Interviewer: The target is a mitochondrial inner membrane protease subunit from sordariomyceta, possibly just one domain of it.

Its sequence is: MPLPQFLKHRHASAPLLILSTTLKTFFFTHLFLTHIYTLKATRGPSMLPTLEVFGDSVLISRYFRRGRDVKVGDVVSFDSVVVAGEEVIKRVVGMQGDFVVLQDEAGRGEKMLQVPEGHCWVVGDNLSASRDSRHFGPMPMAVIKGKVVAKVFPWSERRWMADGLRLVETY

The starting design, a 68-residue minibinder, is: SEERLEQLLKDHEEARDRLERGDEEARATAKELGVEILRLPNDPEGRVYTMRISGSVDQVLAFLKAIQ

Modelled complex:
């Protein structure tokens, strides 16, 4: 039984397999981390109490860019038109074809509008401190950069952003 | 189309009031017609909410008439 032949064959096959698997794993891990998800620090009062004014970091899925598979209740990110390079986070409360009802604080009247095709309606969870679609109108879904899927930091407060809007109930 | 939207807004206020009162018949009828009213969990005053309609404006008007 040729020990050197057997050992040489196994030795050559094992190092190449390990190297190939390691390179494949690194490549797909790198692709996943750079093209699919982004970790972003958040600031501002507009998403209280869902996101704190400071200190929170969120995980953003880029799969949902341009509004892909975005649903009512999702939290999305998009580029601010006011501050260049700033990514803003708001909640989708209406998709194309939905009707959004806004109460006028000054009066008893309600304003209803239908979200146009290719658009969505976004608001901050803290309505009093948010500048959103109530101020700039329907937002094109194409400007969506991703969906916030989780709050990750602080690590002790980590949670999924799976909660949606609620059906109207009297308490 | 603008007239239809104005009528829908007026009828929506009535439907919202019934749904907020917890009228089970109104909720069952809304679900049957494919009308959902959604709001933010931290907006108890209902300053912003969404009415999702699977059908047309005519279906919403039929819903509002059915709960009269």
């Amino acid at each position: 039984m040729p020990l050197p032949q057997f050992l040489k064959h196994r030795h050559a096959s094992a190092p190449l397999l390990i190297l190939s698997t390691t390179l494949k794993t690194f490549f797909f891990t790198h692709l996943f981390l750079t093209h699919i998800y982004t970790l972003k620090a958040t600031r501002g009062p507009s998403m209280l109490p869902t996101l704190e004014v400071f200190g929170d970091s969120v995980l953003i899925s880029r799969y949902f860019r341009r509004g892909r598979d975005v649903k009512v209740g999702d939290v999305v990110s998009f580029d601010s038109v006011v501050v260049a390079g700033e990514e803003v986070i708001k909640r989708v409360v209406g998709m194309q074809g939905d009707f959004v009802v806004l109460q006028d604080e000054a009066g008893r009247g309600e304003k209803m509008l239908q979200v146009p095709e290719g658009h969505c309606w976004v608001v901050g969870d803290n309505l009093s401190a948010s500048r959103d679609s109530r101020h700039f109108g329907p937002m094109p879904m194409a400007v969506i950069k991703g969906k916030v899927v989780a709050k990750v930091f602080p690590w002790s407060e980590r949670r999924w952003m799976a909660d949606g809007l609620r059906l109207v109930e009297t308490y | 189309s603008e007239e239809r939207l104005e009528q829908l807004l007026k009828d929506h206020e009535e439907a919202r009031d019934r749904l907020e009162r917890g009228d089970e018949e109104a909720r069952a009828t809304a679900k049957e017609l494919g009308v959902e009213i959604l709001r933010l969990p931290n907006d108890p005053e209902g300053r912003v909410y969404t009415m999702r309609i699977s059908g047309s404006v005519d279906q919403v008007l039929a819903f509002l008439k059915a709960i009269q």

How does it sit?

Designer: Its first strand pairs with the target's backbone at R166 and V168, and its second at F99 and V101. The first helix lies across the target's F99, V101 and M112, near E110. All structures and outcomes here are computed predictions, not measurements.

Interviewer: What does Q7E+E24P+R39P do?

Designer: Binder Q7 and E24 have no steady target contact, while R39 makes a backbone hydrogen bond with target R166. This mutant is expected to hurt, and the starting design remains the current lead. No reliable pose emerges. Proline lacks a backbone NH and could disrupt either the strand pairing or the second helix, but the edits can't be separated.

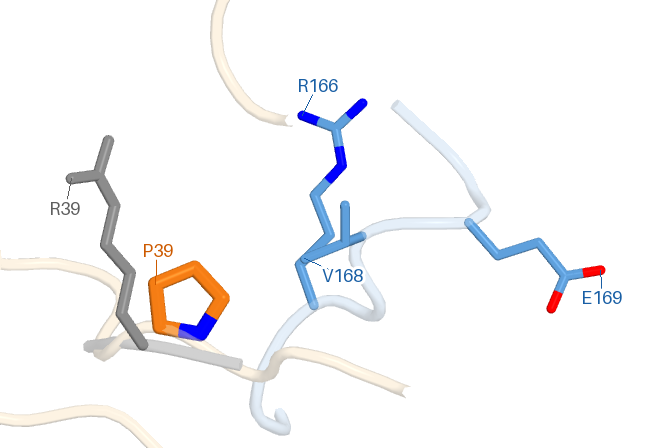
R39P near target R166, V168 and E169, with the old side chain gray, the new one orange and target residues blue. Throughout, dashed lines are the polar contacts of just the one model drawn; a bond that most other predictions lack is treated as absent in the text.

Interviewer: And E20M+L38F?

Designer: Binder E20 rests against target V168, and L38 against target L165 and L167. The pair is expected to help and becomes the current lead. The pose shifts, leaving M20 without a steady partner and F38 against target V72 and V168. The larger ring may suit that nonpolar surface, though neither edit can claim the credit alone.

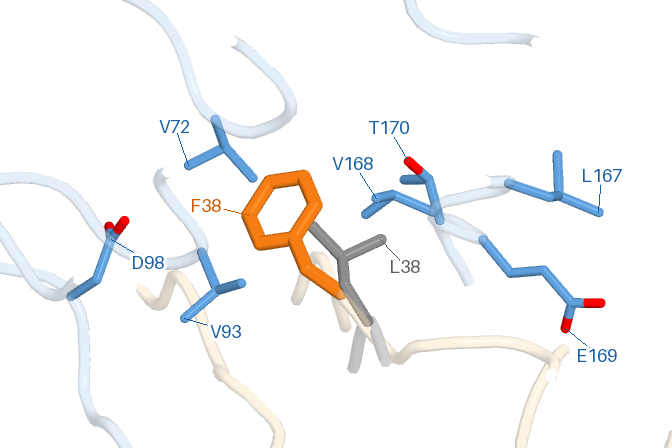
L38F with target V72, V93, L167 and V168.

Interviewer: What about R39Y?

Designer: In the shifted pose, binder R39 has a backbone hydrogen bond and a salt bridge to target E169, and also bonds to target Y171. Tyrosine is expected to help, so it is carried forward. Y39 restores the backbone bond to target R166 and lies against R166 and V168. Its ring probably covers those side chains well, steadying the original strand pairing.

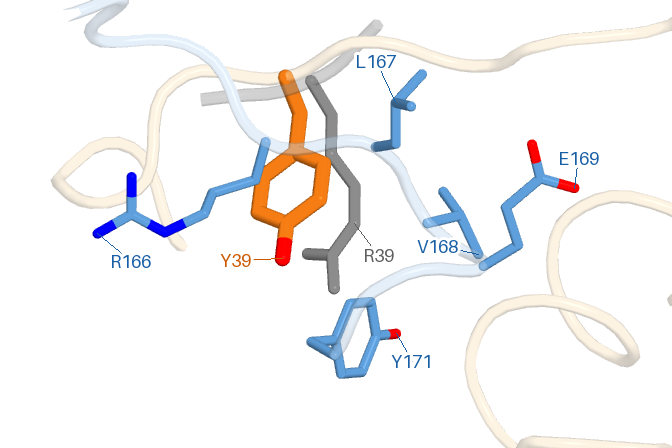
R39Y with target R166, V168, E169 and Y171.

Interviewer: How does E32R fare?

Designer: Binder E32, in the second helix, has no lasting contact with the target. The charge reversal is expected to help and joins the current lead. R32 makes no steady contact either, so the interface doesn't explain the gain.

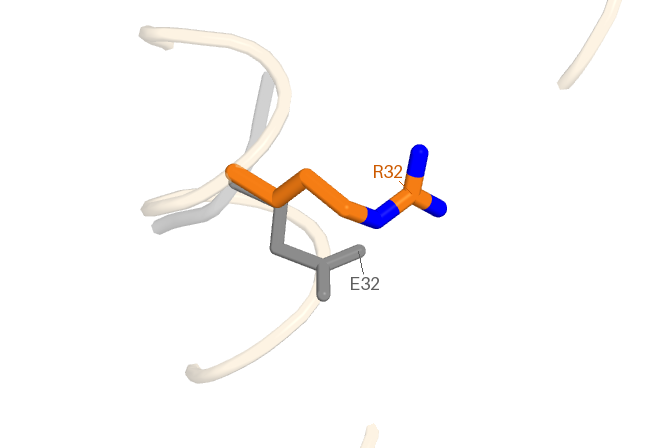
E32R, with no target residue close enough to draw.

Interviewer: Then E13R+P41E?

Designer: Binder E13 sits near the like charge of target E110, and P41, in a loop, now has no steady partner. Together they are expected to hurt badly, and are dropped. R13 forms a salt bridge with target E110, while E41 forms one with target R166 and a backbone bond with G164. However, binder R16 loses its bridge to target E110, and H12 leaves target M112. The new pairs may come at the cost of the first helix's seating.

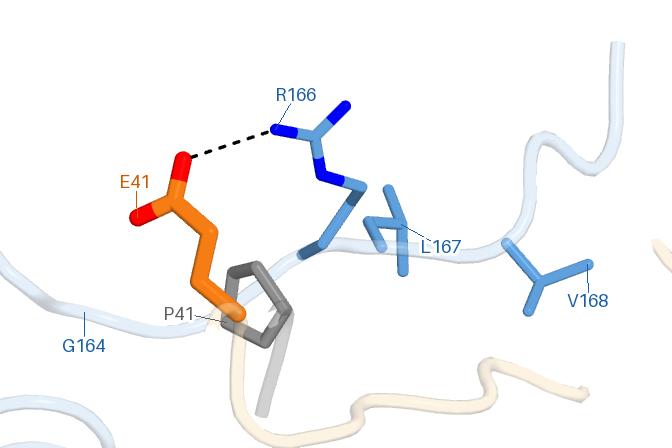
P41E with target G164, R166, L167 and V168.

Interviewer: What happens with P41E alone?

Designer: It replaces the same unengaged proline. It is expected to hurt, though less than the pair, and isn't kept. E41 bonds to the backbone of target G164 but lies near the negative D163, with no salt bridge to R166. Repulsion or a looser loop might contribute, although the comparison suggests E13R added to the earlier loss.

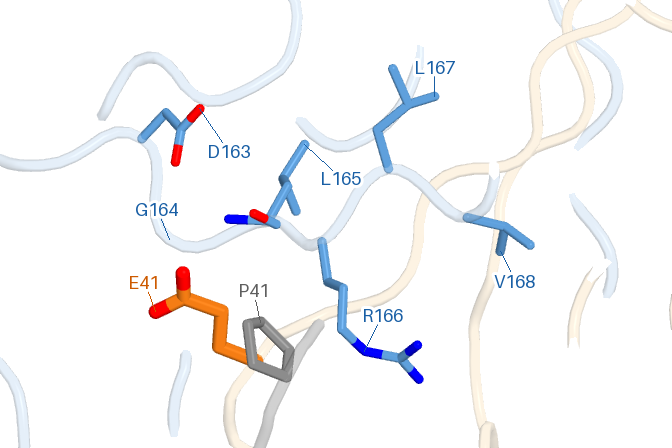
P41E with target D163, G164, L165 and R166.

Interviewer: What does A66K do?

Designer: Binder A66 belongs to the third helix and doesn't engage the target. Lysine is expected to hurt, so alanine stays. K66 finds no steady partner, and the contacts offer no clear reason for the loss.

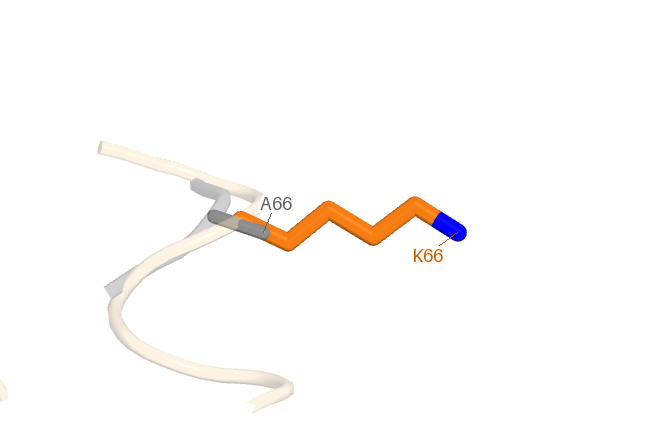
A66K, with no target residue within drawing range.

Interviewer: And D11F+E13R+P41E?

Designer: Binder D11, in the first helix, and P41 lack steady contacts, and E13 is near target E110. This combination is expected to help, and all three edits enter the current lead. R13 bridges to target E110 and E41 to target R166, while binder L9 and H12 gain contact with target V101. Only D11F separates this from the unfavorable E13R+P41E mutant, so it makes the difference in this setting. Since F11 has no steady target contact, it may act indirectly, by settling the helix.

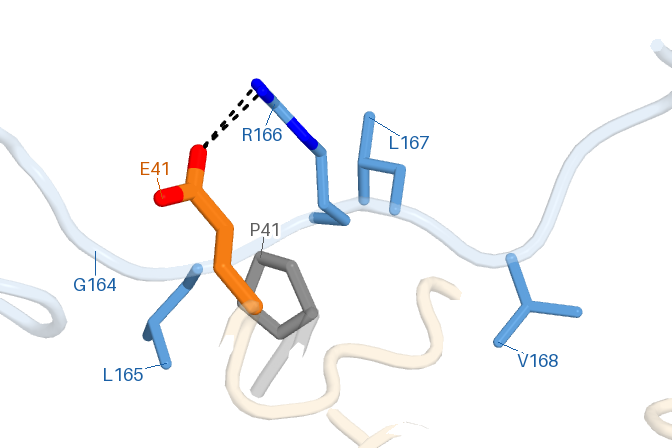
P41E with target G164, L165, R166 and L167.

Interviewer: How about F38I?

Designer: Binder F38 now leans on target L167. Isoleucine is expected to make little difference, and phenylalanine stays. I38 touches target L165 and L167, which suggests that a sizeable nonpolar side chain serves here, with or without a ring.

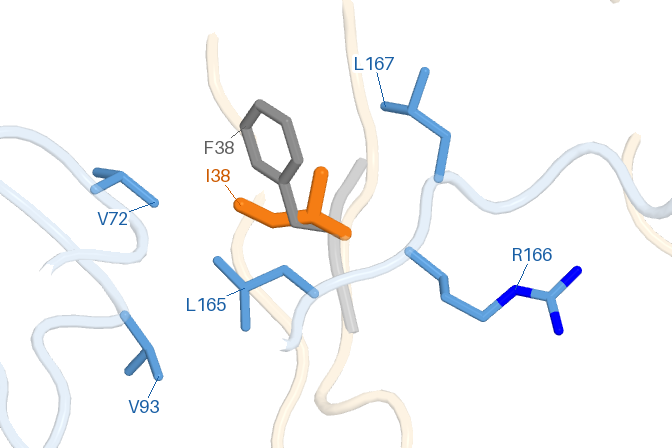
F38I with target V72, V93, L165 and L167.

Interviewer: What comes of G22L+V57A?

Designer: Binder G22, in a loop, only grazes target T170, and V57, in the third helix, rests on target F99. The mutant is expected to hurt considerably and is set aside. Neither new residue holds a contact, and binder L5 and L8 also lose target F99. Shrinking valine may undo that nonpolar cluster, or the loop may need glycine's flexibility.

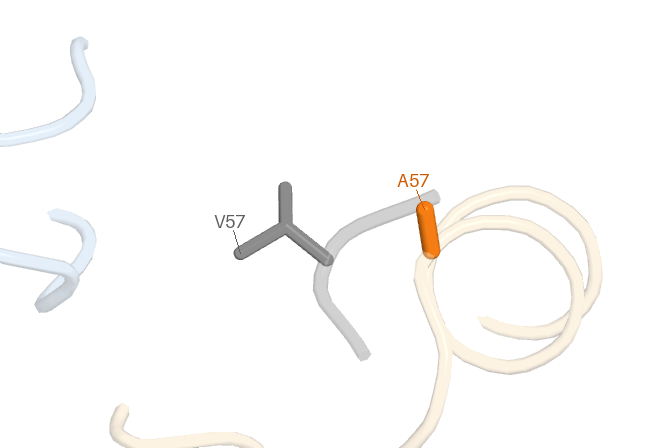
V57A, with the old binder laid onto the new pose and no target residue close enough to draw.

Interviewer: And M20K+L40P+S56N?

Designer: Binder M20 touches target V168, L40 nestles among target V93, V123, L127 and L165, and S56 has no steady partner. Hardly any change is expected, so the current lead stands. K20 just brushes target V168, P40 keeps only target L165, and N56 stays unengaged. Binder F38 gains target V72 and L165, which may compensate, but the contacts don't fully explain this tolerance.

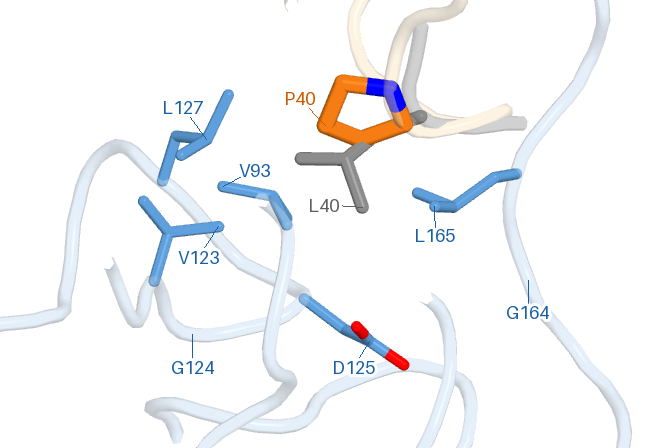
L40P with target V93, V123, L127 and L165.

Interviewer: What about R13H+M20Y+G22W?

Designer: Binder R13 bridges to target E110, M20 meets target V168, and G22 skims target T170. These edits are expected to hurt severely and are discarded. The predicted pose is too uncertain to read contacts from. Histidine is mostly uncharged, and the two large aromatics could crowd the loop region. Both mutants replacing G22 do poorly, but neither isolates it.

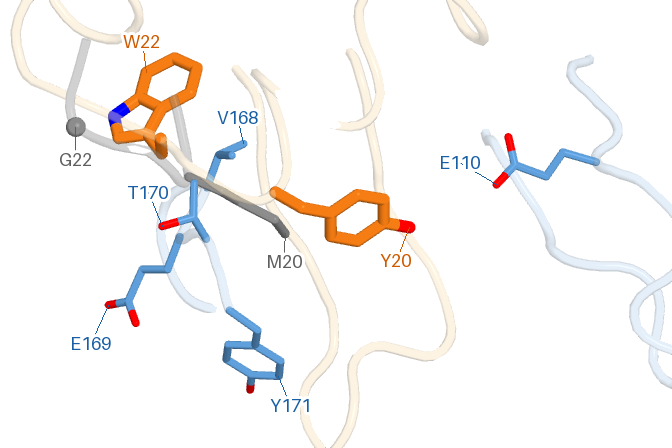
M20Y and G22W with target V168, E169, T170 and Y171.

Interviewer: How does Y49R do?

Designer: Binder Y49, in the second strand, holds target V101 through a backbone hydrogen bond. Arginine is expected to leave things about level and isn't adopted. R49 keeps that bond, lies against target V101 and bridges to target E110, but binder R16 loses its own bridge there. It looks like one charge partner traded for another.

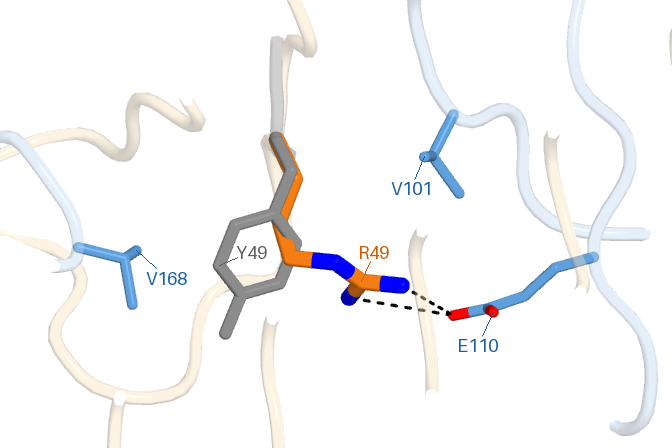
Y49R with target V101, E110 and V168.

Interviewer: And T50E in the binder?

Designer: That threonine hydrogen-bonds to the backbone of target V93 and fits against V93 and D98. Glutamate is expected to hurt a great deal, so threonine stays. E50 still touches both, along with target V72, but loses the hydrogen bond and brings a negative charge beside target D98. The site probably prefers a short, neutral side chain that can donate a hydrogen bond.

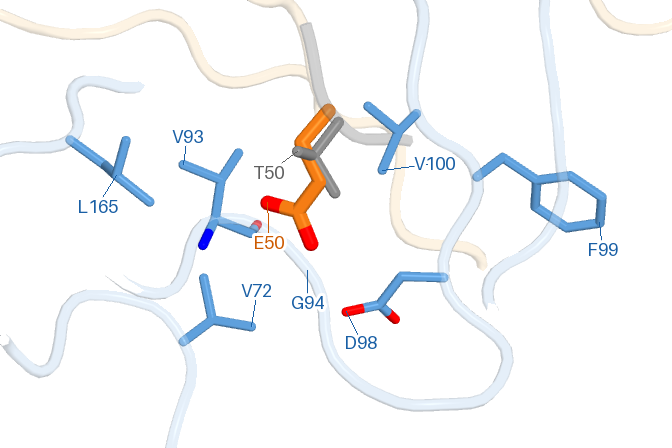
T50E with target V72, V93 and D98.

Interviewer: What does L8N+N42D+R47I do?

Designer: Binder L8 covers target F99 and M112, and N42 touches target P49. Binder R47 bonds to the backbone of target Q103 and to S128, and lies along L127. This mutant is expected to hurt heavily and goes no further. D42 keeps its contact, and I47 keeps the backbone bond and target L127 but loses S128. N8 disengages, and binder M51 also leaves target F99 and M112. A polar residue in that nonpolar patch is a plausible cause, though the others may share the blame.

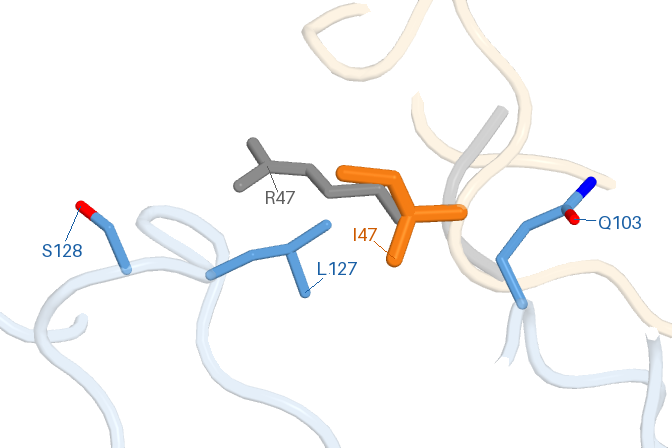
R47I with target Q103, L127 and S128.

Interviewer: Then H12F?

Designer: Binder H12 sits against target V101 and M112. No real change is expected, and the current lead keeps histidine. F12 touches the same residues, so either flat ring seems to fill the space.

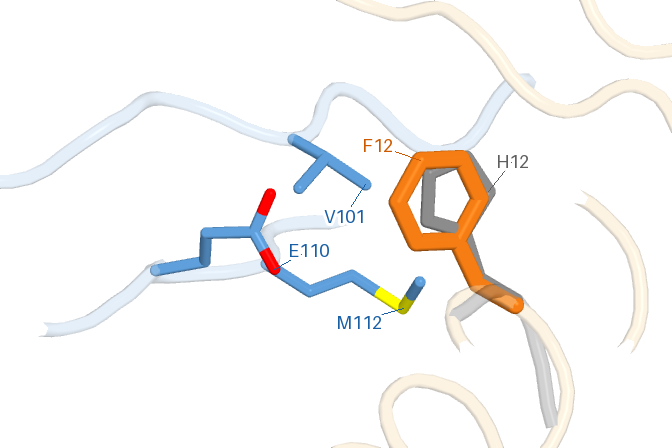
H12F with target V101, E110 and M112.

Interviewer: How about L5V+L8S+E36L?

Designer: Binder L5 and L8 both reach target F99 and M112, and E36 touches target L167. The trio is expected to hurt substantially and is not retained. L36 still meets target L167, but V5 and S8 lose their contacts. The shorter side chains probably can't reach the patch, which fits the earlier mutant containing L8N, although no edit is isolated.

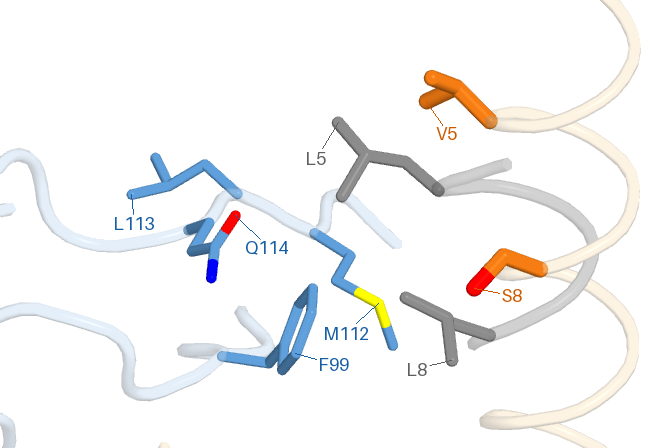
L5V and L8S with target F99, M112, L113 and Q114.

Interviewer: And Y39I?

Designer: Binder Y39 pairs with the backbone of target R166 and spreads over R166, L167 and V168. Isoleucine is expected to hurt, so tyrosine remains. I39 keeps the backbone bond but touches only target R166. As with the comparison against arginine, the broad ring seems to cover this stretch better.

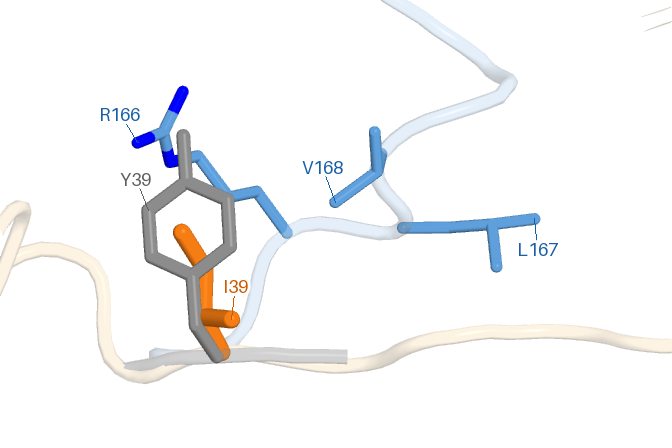
Y39I with target R166, L167 and V168.

Interviewer: Which design comes out best overall?

Designer: The one carrying D11F+E13R+E20M+E32R+L38F+R39Y+P41E. It is predicted to be far better than the start, with a confidently modelled interface.

Its sequence is: SEERLEQLLKFHREARDRLMRGDEEARATAKRLGVEIFYLENDPEGRVYTMRISGSVDQVLAFLKAIQ

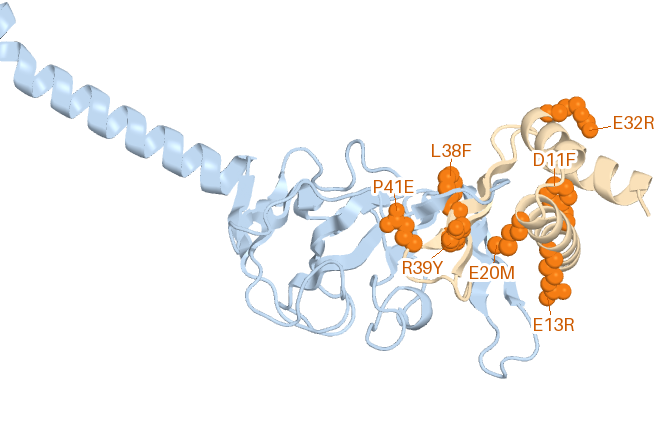
The final complex, with the target pale blue, the binder pale orange and side chains that differ from the start shown as orange spheres.

Interviewer: So what does this target want from a binder?

Designer: The predictions favor two paired strands, with binder I37 and Y39 bonding to the backbone at target V168 and R166, and binder Y49 and M51 at target V101 and F99. They favor tyrosine at binder position 39 and threonine at 50, while position 38 accepts phenylalanine or isoleucine, and position 12 histidine or phenylalanine.

The target's F99 and M112 patch appears to want substantial nonpolar cover, supplied by binder L5, L8 and M51, with V57 also on F99. Charged partners suit target E110, R166 and D98, but extra salt bridges guarantee nothing: binder R13 and E41 are favored only alongside F11. Binder R32 and A66 are also preferred, without an evident interface reason.

The predictions argue against a negative charge at binder position 50. More tentatively, since those edits come in groups, they disfavor small or polar residues at 5 and 8, shrinking V57, proline at 39 and bulky replacements for G22.